# Fitting a minibinder to a diguanylate cyclase

A binder that covers a protein surface strips water from it. Greasy side chains benefit, but polar and charged ones need new partners, and this site mixes all three across helices and loops. The target is a diguanylate cyclase sequence from Bdellovibrionota, possibly a single domain, and the binder is a 94-residue helical miniprotein.

Target: MVKEKHYQLLTKQIKAITEGETNFIANCANITALLHEGFPFLWTGFYFVDDHELILGPFQGPVACTRIPYGKGVCGSAWQEEKTLIVGNVHEFPGHIACSSASNSEIVVPIFKNSKVVAVLDIDSTELDYFDKTDQKYLEQIVSECL

Starting binder: GSLRRELRRAKQRLAIEELKVLRPIFAAQNRVLFAIMDAFRRARERAGNLEALRELYEAAVDEVYEFFFPIPEEVMEFFDRIEREVEEEFRRRQ

This is the structural model for those sequences.
Amino acid sequence: MVKEKHYQLLTKQIKAITEGETNFIANCANITALLHEGFPFLWTGFYFVDDHELILGPFQGPVACTRIPYGKGVCGSAWQEEKTLIVGNVHEFPGHIACSSASNSEIVVPIFKNSKVVAVLDIDSTELDYFDKTDQKYLEQIVSECL
Amino acid sequence: GSLRRELRRAKQRLAIEELKVLRPIFAAQNRVLFAIMDAFRRARERAGNLEALRELYEAAVDEVYEFFFPIPEEVMEFFDRIEREVEEEFRRRQ
């Protein structure tokens, strides 16, 4: 679809910027900037696994929660389930952690190293049902190829 | 050695310059998308047929992406050509 072509352009840019850089945090920072500039997202950021919780990493958008427990909220659930979660209405998600009152839908993509989740990419929208399988496909591609 | 590092830096500089050109195009696209999102959010509060409204929203979003897509695509193709010329020049200097 048309959004797919836009993701394809952005992915080329992300690859060009992250190529040759080996620092995980630096690449995460640039990925959030490029994704957030390329789409009308409310919030784009990473959370890093630290023991039994997620710690806020690089992000774009309003102030966010600093820590999210394993299995809690969409981010903690994506970590626990080890798969991408697309939530059409965050207010109906059991155990949702409301870091921003403006968020209505969310996608969370886990990032794997050695078959373990080491981080999640979290993206929020002000619109209900904003994210779909196209977002999942390209966001998973970006994190797997650039991180 | 040093030629490979020099090529890598040149390509990184090109990518940065490409982003400087692309950023205002993406900003304009997002401004239109935010306006559409705001309009349909307000309309949703009064809508009698949410499915029909959703279809109109999706079509409008697709039109924005279709309108803007050729512009960044041409920018990126131009920078791809320059990058290939830089790579060829480094190959000649070996």

All structures and binding effects here come from computer prediction, not laboratory measurement. Each round alters the working design, the best binder so far.

## Round 1: Leu19Tyr

Leu19, on the binder's first helix, rests against target Leu34. Going by predicted binding, keep or toss Leu19Tyr?

Keep: predicted binding improves, and this becomes the working design. Tyrosine retains the Leu34 contact while packing against and hydrogen-bonding to target Glu37. A ring tipped with a hydroxyl probably suits this border between greasy and acidic surface.

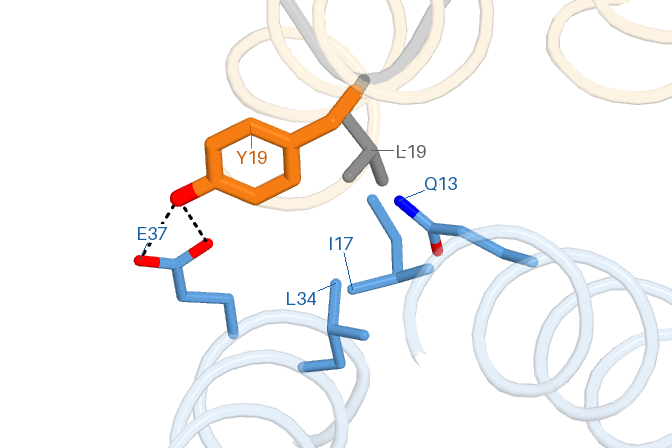
Leu19Tyr near target Gln13, Ile17, Leu34 and Glu37, with the old side chain gray, the new one orange and target residues blue. Dashes in these pictures mark polar contacts in a single prediction; some don't hold up in repeat predictions, and the text doesn't count them.

## Round 2: Leu22Phe/Tyr57His/Phe69Leu

Binder Leu22 lies against target Gln13. On the second helix, Tyr57 grazes target Tyr130 and Phe69 covers target Lys5 and Leu9. Which way does predicted binding move?

Downward, so the working design stays. Phe22 keeps Gln13 and His57 hydrogen-bonds to target Glu127, but Leu69 loses Leu9, and binder Arg44 loses its salt bridge to Glu127. No single change can be blamed.

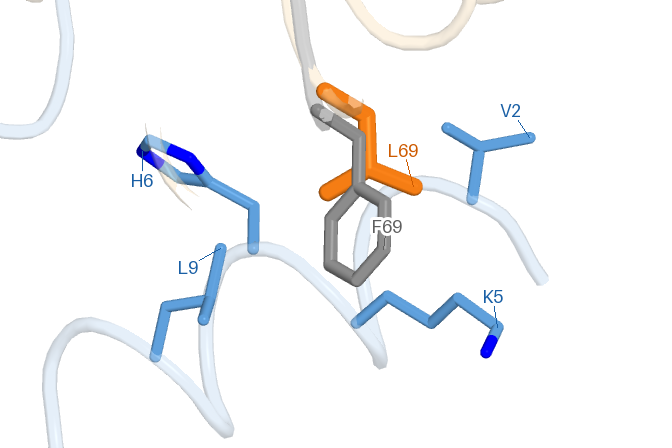
Phe69Leu near target Val2, Lys5, His6 and Leu9.

## Round 3: Ala15Gly/Glu66Gly/Pro72Glu

Binder Ala15 sits against target Ala16, Glu66 brushes target Val2, and Pro72 meets target Leu9. Gain, loss or neutral?

A predicted loss. Gly15 gives up the Ala16 packing, while Glu72 still meets Leu9. The glycines may also loosen both binder helices.

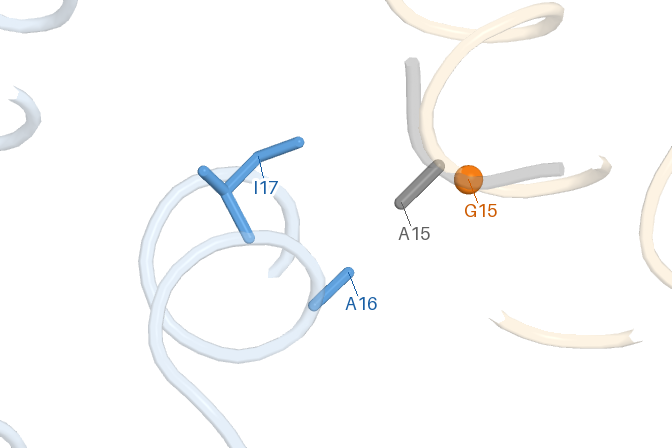
Ala15Gly beside target Ala16 and Ile17.

## Round 4: Ala15Ile/Arg23Lys/Leu33Met

Along the binder's first helix, Ala15 touches target Ala16, Arg23 forms a salt bridge with target Glu37, and Leu33 leans on target Pro40. Are these changes favourable?

They are predicted to be strongly unfavourable. Yet all those contacts survive, and Ile15 adds target Ile17, although binder Leu22 loses target Gln13. Branched isoleucine may crowd a tight spot, but the contacts do not explain so large a drop.

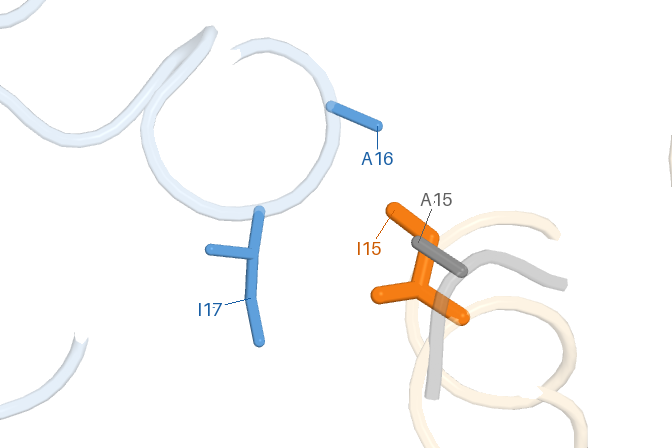
Ala15Ile beside target Ala16 and Ile17.

## Round 5: Gln12Glu/Leu22Phe/Phe69Arg

Binder Gln12 skims target Gly20, Leu22 meets target Gln13, and Phe69 spans target Lys5 and Leu9. How does this variant's predicted affinity compare with the working design's?

It falls short. Glu12 finds no lasting partner, and Arg69 loses Leu9 while lying against Lys5, a like charge. Phe22 still meets Gln13 but appears in a second losing set, making it a suspect.

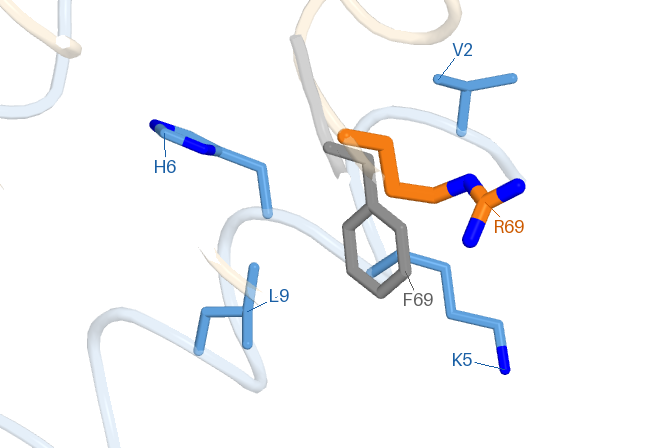
Phe69Arg near target Val2, Lys5, His6 and Leu9.

## Round 6: Arg23Lys/Asp62Trp/Pro72Trp

Binder Arg23 pairs with target Glu37, Asp62 grazes target Val2, and Pro72 touches target Leu9. Keep or toss?

Toss: modelled binding worsens. Lys23 holds the salt bridge, Trp62 still only grazes Val2, and Trp72 adds target His6. However, binder Phe69 loses Leu9, Asn30 loses target Phe39 and Met76 loses target Gln13. The added bulk may displace its neighbours.

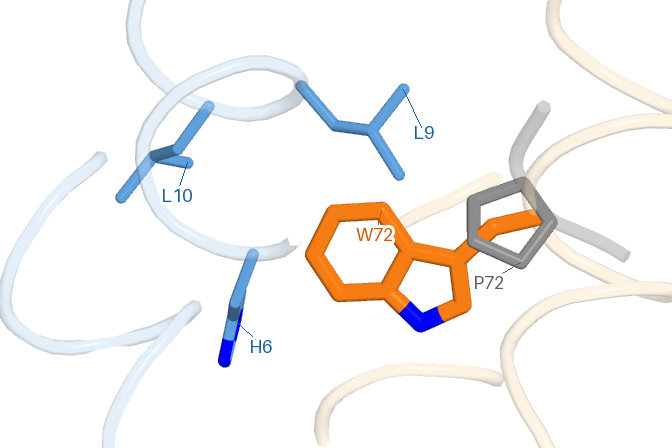
Pro72Trp near target His6, Leu9 and Leu10.

## Round 7: Leu33Arg/Glu73Tyr/Asp80Leu

Binder Leu33 rests on target Pro40, Glu73 rests on target Leu9, and Asp80 forms a salt bridge with target Lys12. In which direction does binding shift?

Steeply downward, the model predicts. Arg33 keeps Pro40 and hydrogen-bonds to target Tyr130, but Tyr73 hardly reaches Leu9 and Leu80 has no stable contact. Losing the salt bridge is a plausible, though unisolated, cost.

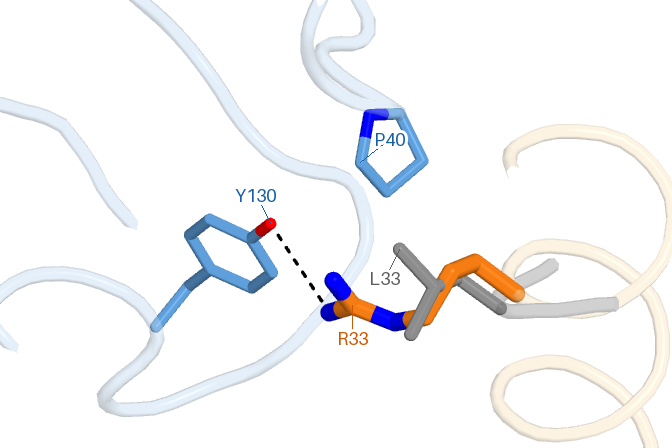
Leu33Arg near target Pro40 and Tyr130.

## Round 8: Gln12Phe/Phe26Trp/Phe34Arg

Binder Gln12 skims target Gly20, Phe26 lies against target His6 and Gly38, and Phe34 touches target Pro40. Is this a gain, a loss or neutral?

A predicted gain, and all three changes enter the working design. Phe12 packs against target Ile17. Trp26 keeps its predecessor's partners, reaches target Glu37 and hydrogen-bonds to target Gln13, which a phenylalanine ring cannot do. Arg34 stays on Pro40. Binder Lys11 gains a salt bridge to target Glu19, while Arg44 loses its own to target Glu127. The new aromatics probably help, but the credit cannot be divided.

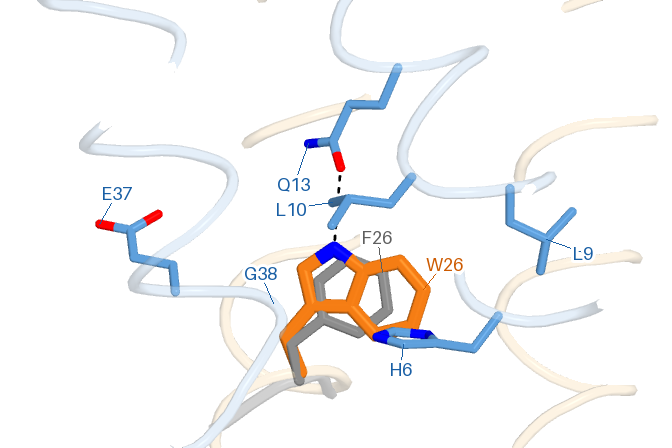
Phe26Trp among target His6, Leu9, Leu10, Gln13, Glu37 and Gly38.

## Round 9: Arg42Ala/Phe69Val/Glu85Ala

Binder Arg42 and Glu85 have no lasting target partners, whereas Phe69 covers target Lys5 and Leu9. Favourable or unfavourable?

Neither: the prediction looks neutral, and the working design stands. The alanines make no stable contact, and Val69 trades Leu9 for target His6. Binder Trp26 loses its hydrogen bond to target Gln13, but the Ala15 backbone gains one. Such rearrangements may compensate, so losing Leu9 at position 69 need not explain earlier setbacks.

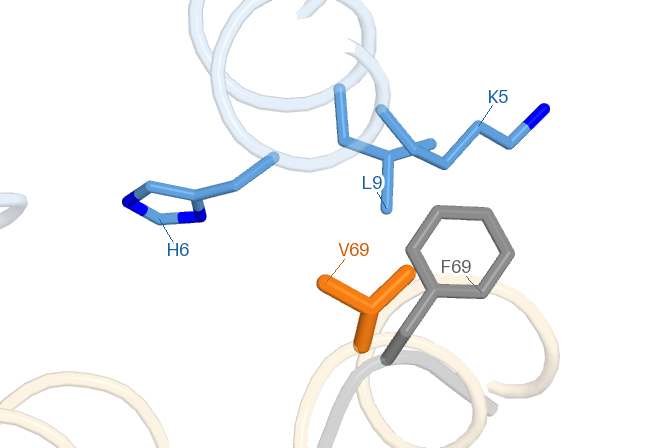
Phe69Val near target Lys5, His6 and Leu9.

## Round 10: Lys11Arg/Ala15Lys/Tyr19Phe

Binder Lys11 pairs with target Glu19, Ala15 nestles against target Ala16 and Ile17, and Tyr19 engages target Leu34 and Glu37. How does the variant compare in expected affinity?

It falls far short. The binder adopts a different pose: Arg11 has no partner, Lys15 only skims Ala16 and Glu19, and Phe19 moves to Ile17. Crowding at position 15 and the missing tyrosine hydroxyl could both contribute.

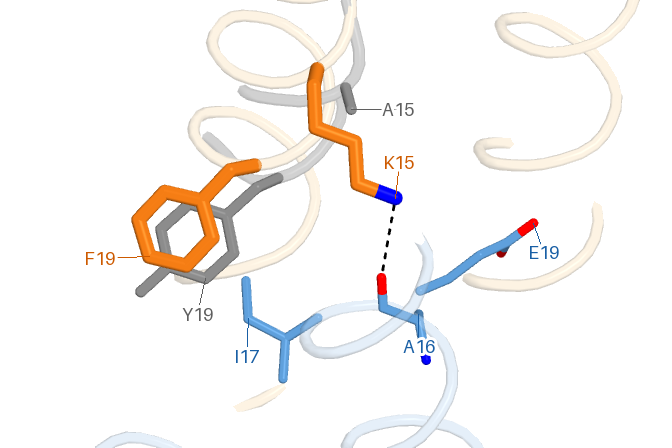
Tyr19Phe and Ala15Lys near target Ala16, Ile17 and Glu19, with the old binder laid onto the new pose.

## Round 11: Arg23Lys/Met37Glu/Pro72Ala

Binder Arg23 pairs with target Glu37, Met37 touches target Pro40, Glu127 and Tyr130, and Pro72 meets target Leu9. Keep or toss?

Either: predicted binding is about the same, so the working design stays. Lys23 preserves the salt bridge, and Ala72 scarcely touches Leu9. The binder's new Glu37 loses Pro40 and Tyr130 and sits near the like charge of Glu127. The contacts do not explain why this is tolerated.

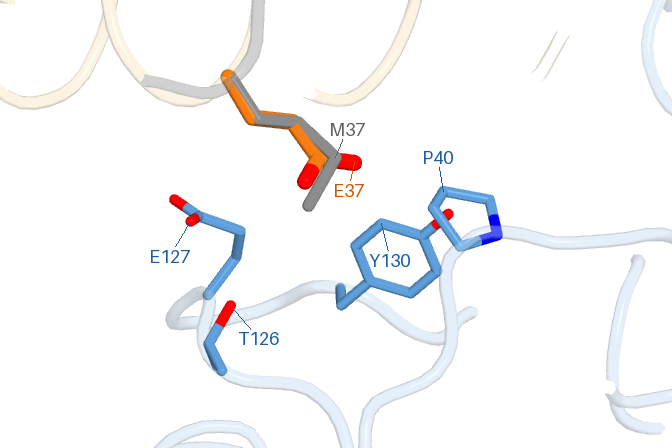
Met37Glu near target Pro40, Thr126, Glu127 and Tyr130.

## Round 12: Phe40Tyr/Pro72Ala/Ile82Lys

Binder Phe40 and Ile82 make no consistent target contact, and Pro72 meets target Leu9. Which way does binding go?

Upward in the prediction, and all three changes are carried forward. Tyr40 only brushes target Glu127, Ala72 only brushes Leu9, and Lys82 has no target partner, so contacts offer little explanation. Replacing proline may steady the second helix, although Ala72 brought no net gain in round 11's combination.

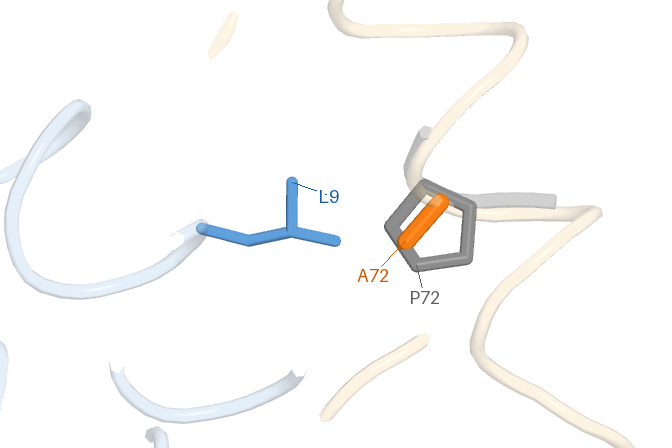
Pro72Ala beside target Leu9.

## Round 13: Leu33Phe

Binder Leu33 leans on target Pro40. Would you label Leu33Phe a gain, a loss or neutral?

Neutral, as computed, so leucine stays. Phenylalanine meets the same proline, and its larger surface apparently finds nothing more to cover.

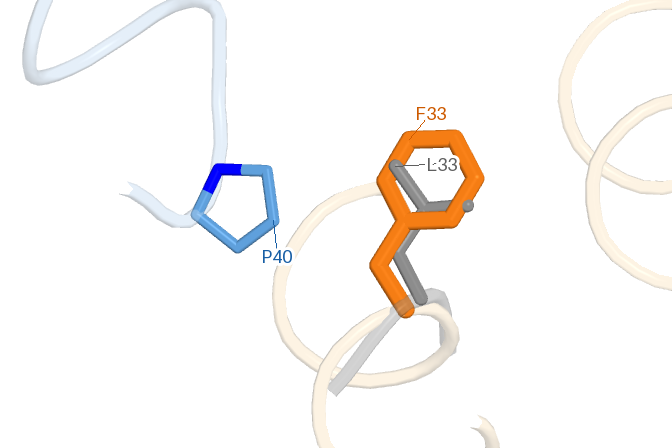
Leu33Phe beside target Pro40.

## Round 14: Arg34Gln

Binder Arg34 also lies against target Pro40. Is Arg34Gln favourable for binding?

It looks neutral in the model, and arginine stays. Glutamine hardly reaches Pro40, suggesting that neither this contact nor the positive charge contributes much.

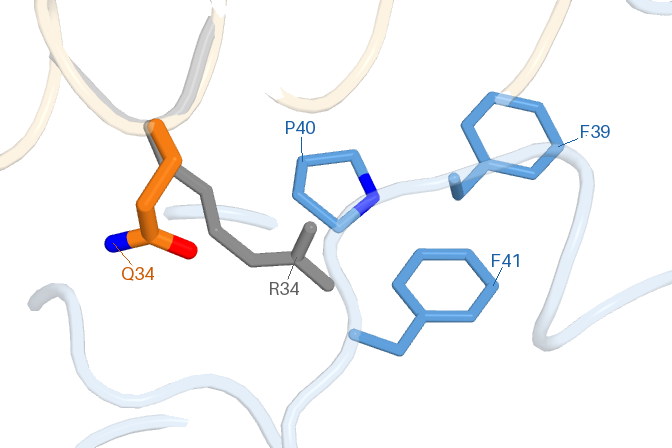
Arg34Gln near target Phe39, Pro40 and Phe41.

## Round 15: Lys11Arg/Arg54Lys/Tyr65Glu

Binder Lys11 pairs with target Glu19, Arg54 hydrogen-bonds to the backbone of target Asp129, and Tyr65 covers target Val2, Lys3 and His6. How does predicted affinity compare with the working design's?

It falls short. Arg11 keeps the salt bridge, but Lys54 loses the backbone bond and Glu65 retains only Val2. Binder Leu22 and Trp26 also let go of target Gln13. Arginine's reach at 54 and the broad ring at 65 may both matter.

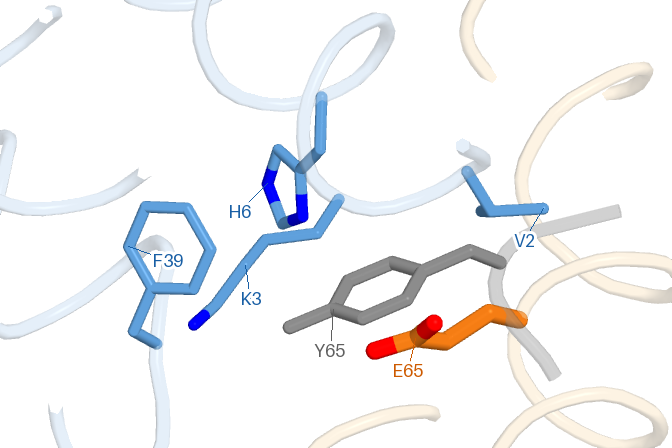
Tyr65Glu near target Val2, Lys3, His6 and Phe39.

## What this target wants

The best design comes from round 12 and is predicted to bind far better than the start, with a confidently modelled interface. It carries Gln12Phe/Leu19Tyr/Phe26Trp/Phe34Arg/Phe40Tyr/Pro72Ala/Ile82Lys.

Final binder: GSLRRELRRAKFRLAIEEYKVLRPIWAAQNRVLRAIMDAYRRARERAGNLEALRELYEAAVDEVYEFFFPIAEEVMEFFDRKEREVEEEFRRRQ

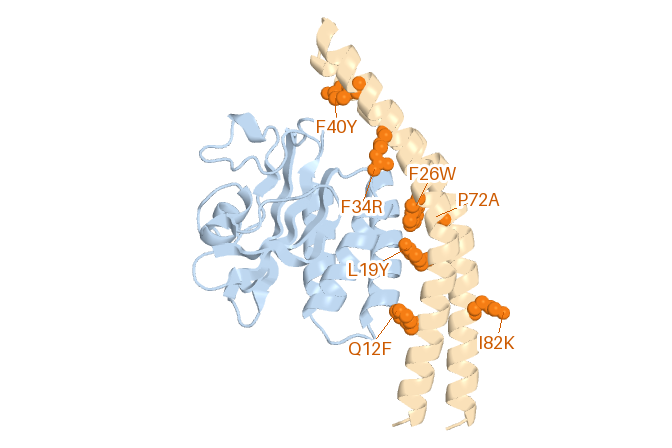
The final complex, with the target pale blue, the binder pale orange and side chains that differ from the start as orange spheres.

On the binder's first helix, the predictions favour aromatics that also hydrogen-bond: Tyr19 at target Leu34 and Glu37, the only gain traced to a single change, and Trp26 at target His6, Gly38 and Gln13. They also favour Phe12 against target Ile17 and a small alanine at 15, where every replacement belonged to a losing set. Positive side chains at 11 and 23 meet target Glu19 and Glu37, while Asn30 bonds to the target backbone. Positions 33, 34 and 37, around target Pro40, tolerate some variation.

On the second helix, the predictions favour keeping Arg54 at the target's Asp129 backbone, Tyr65 across target Val2, Lys3 and His6, and Asp80 opposite target Lys12. Hydrophobic side chains at 69 and 76 cover the target's first helix.

With the caveat that these changes came in groups, the predictions argue against glycine in the helices, extra bulk at binder positions 15, 22 or 72, and removing the hydroxyl at 19 or the charge at 80.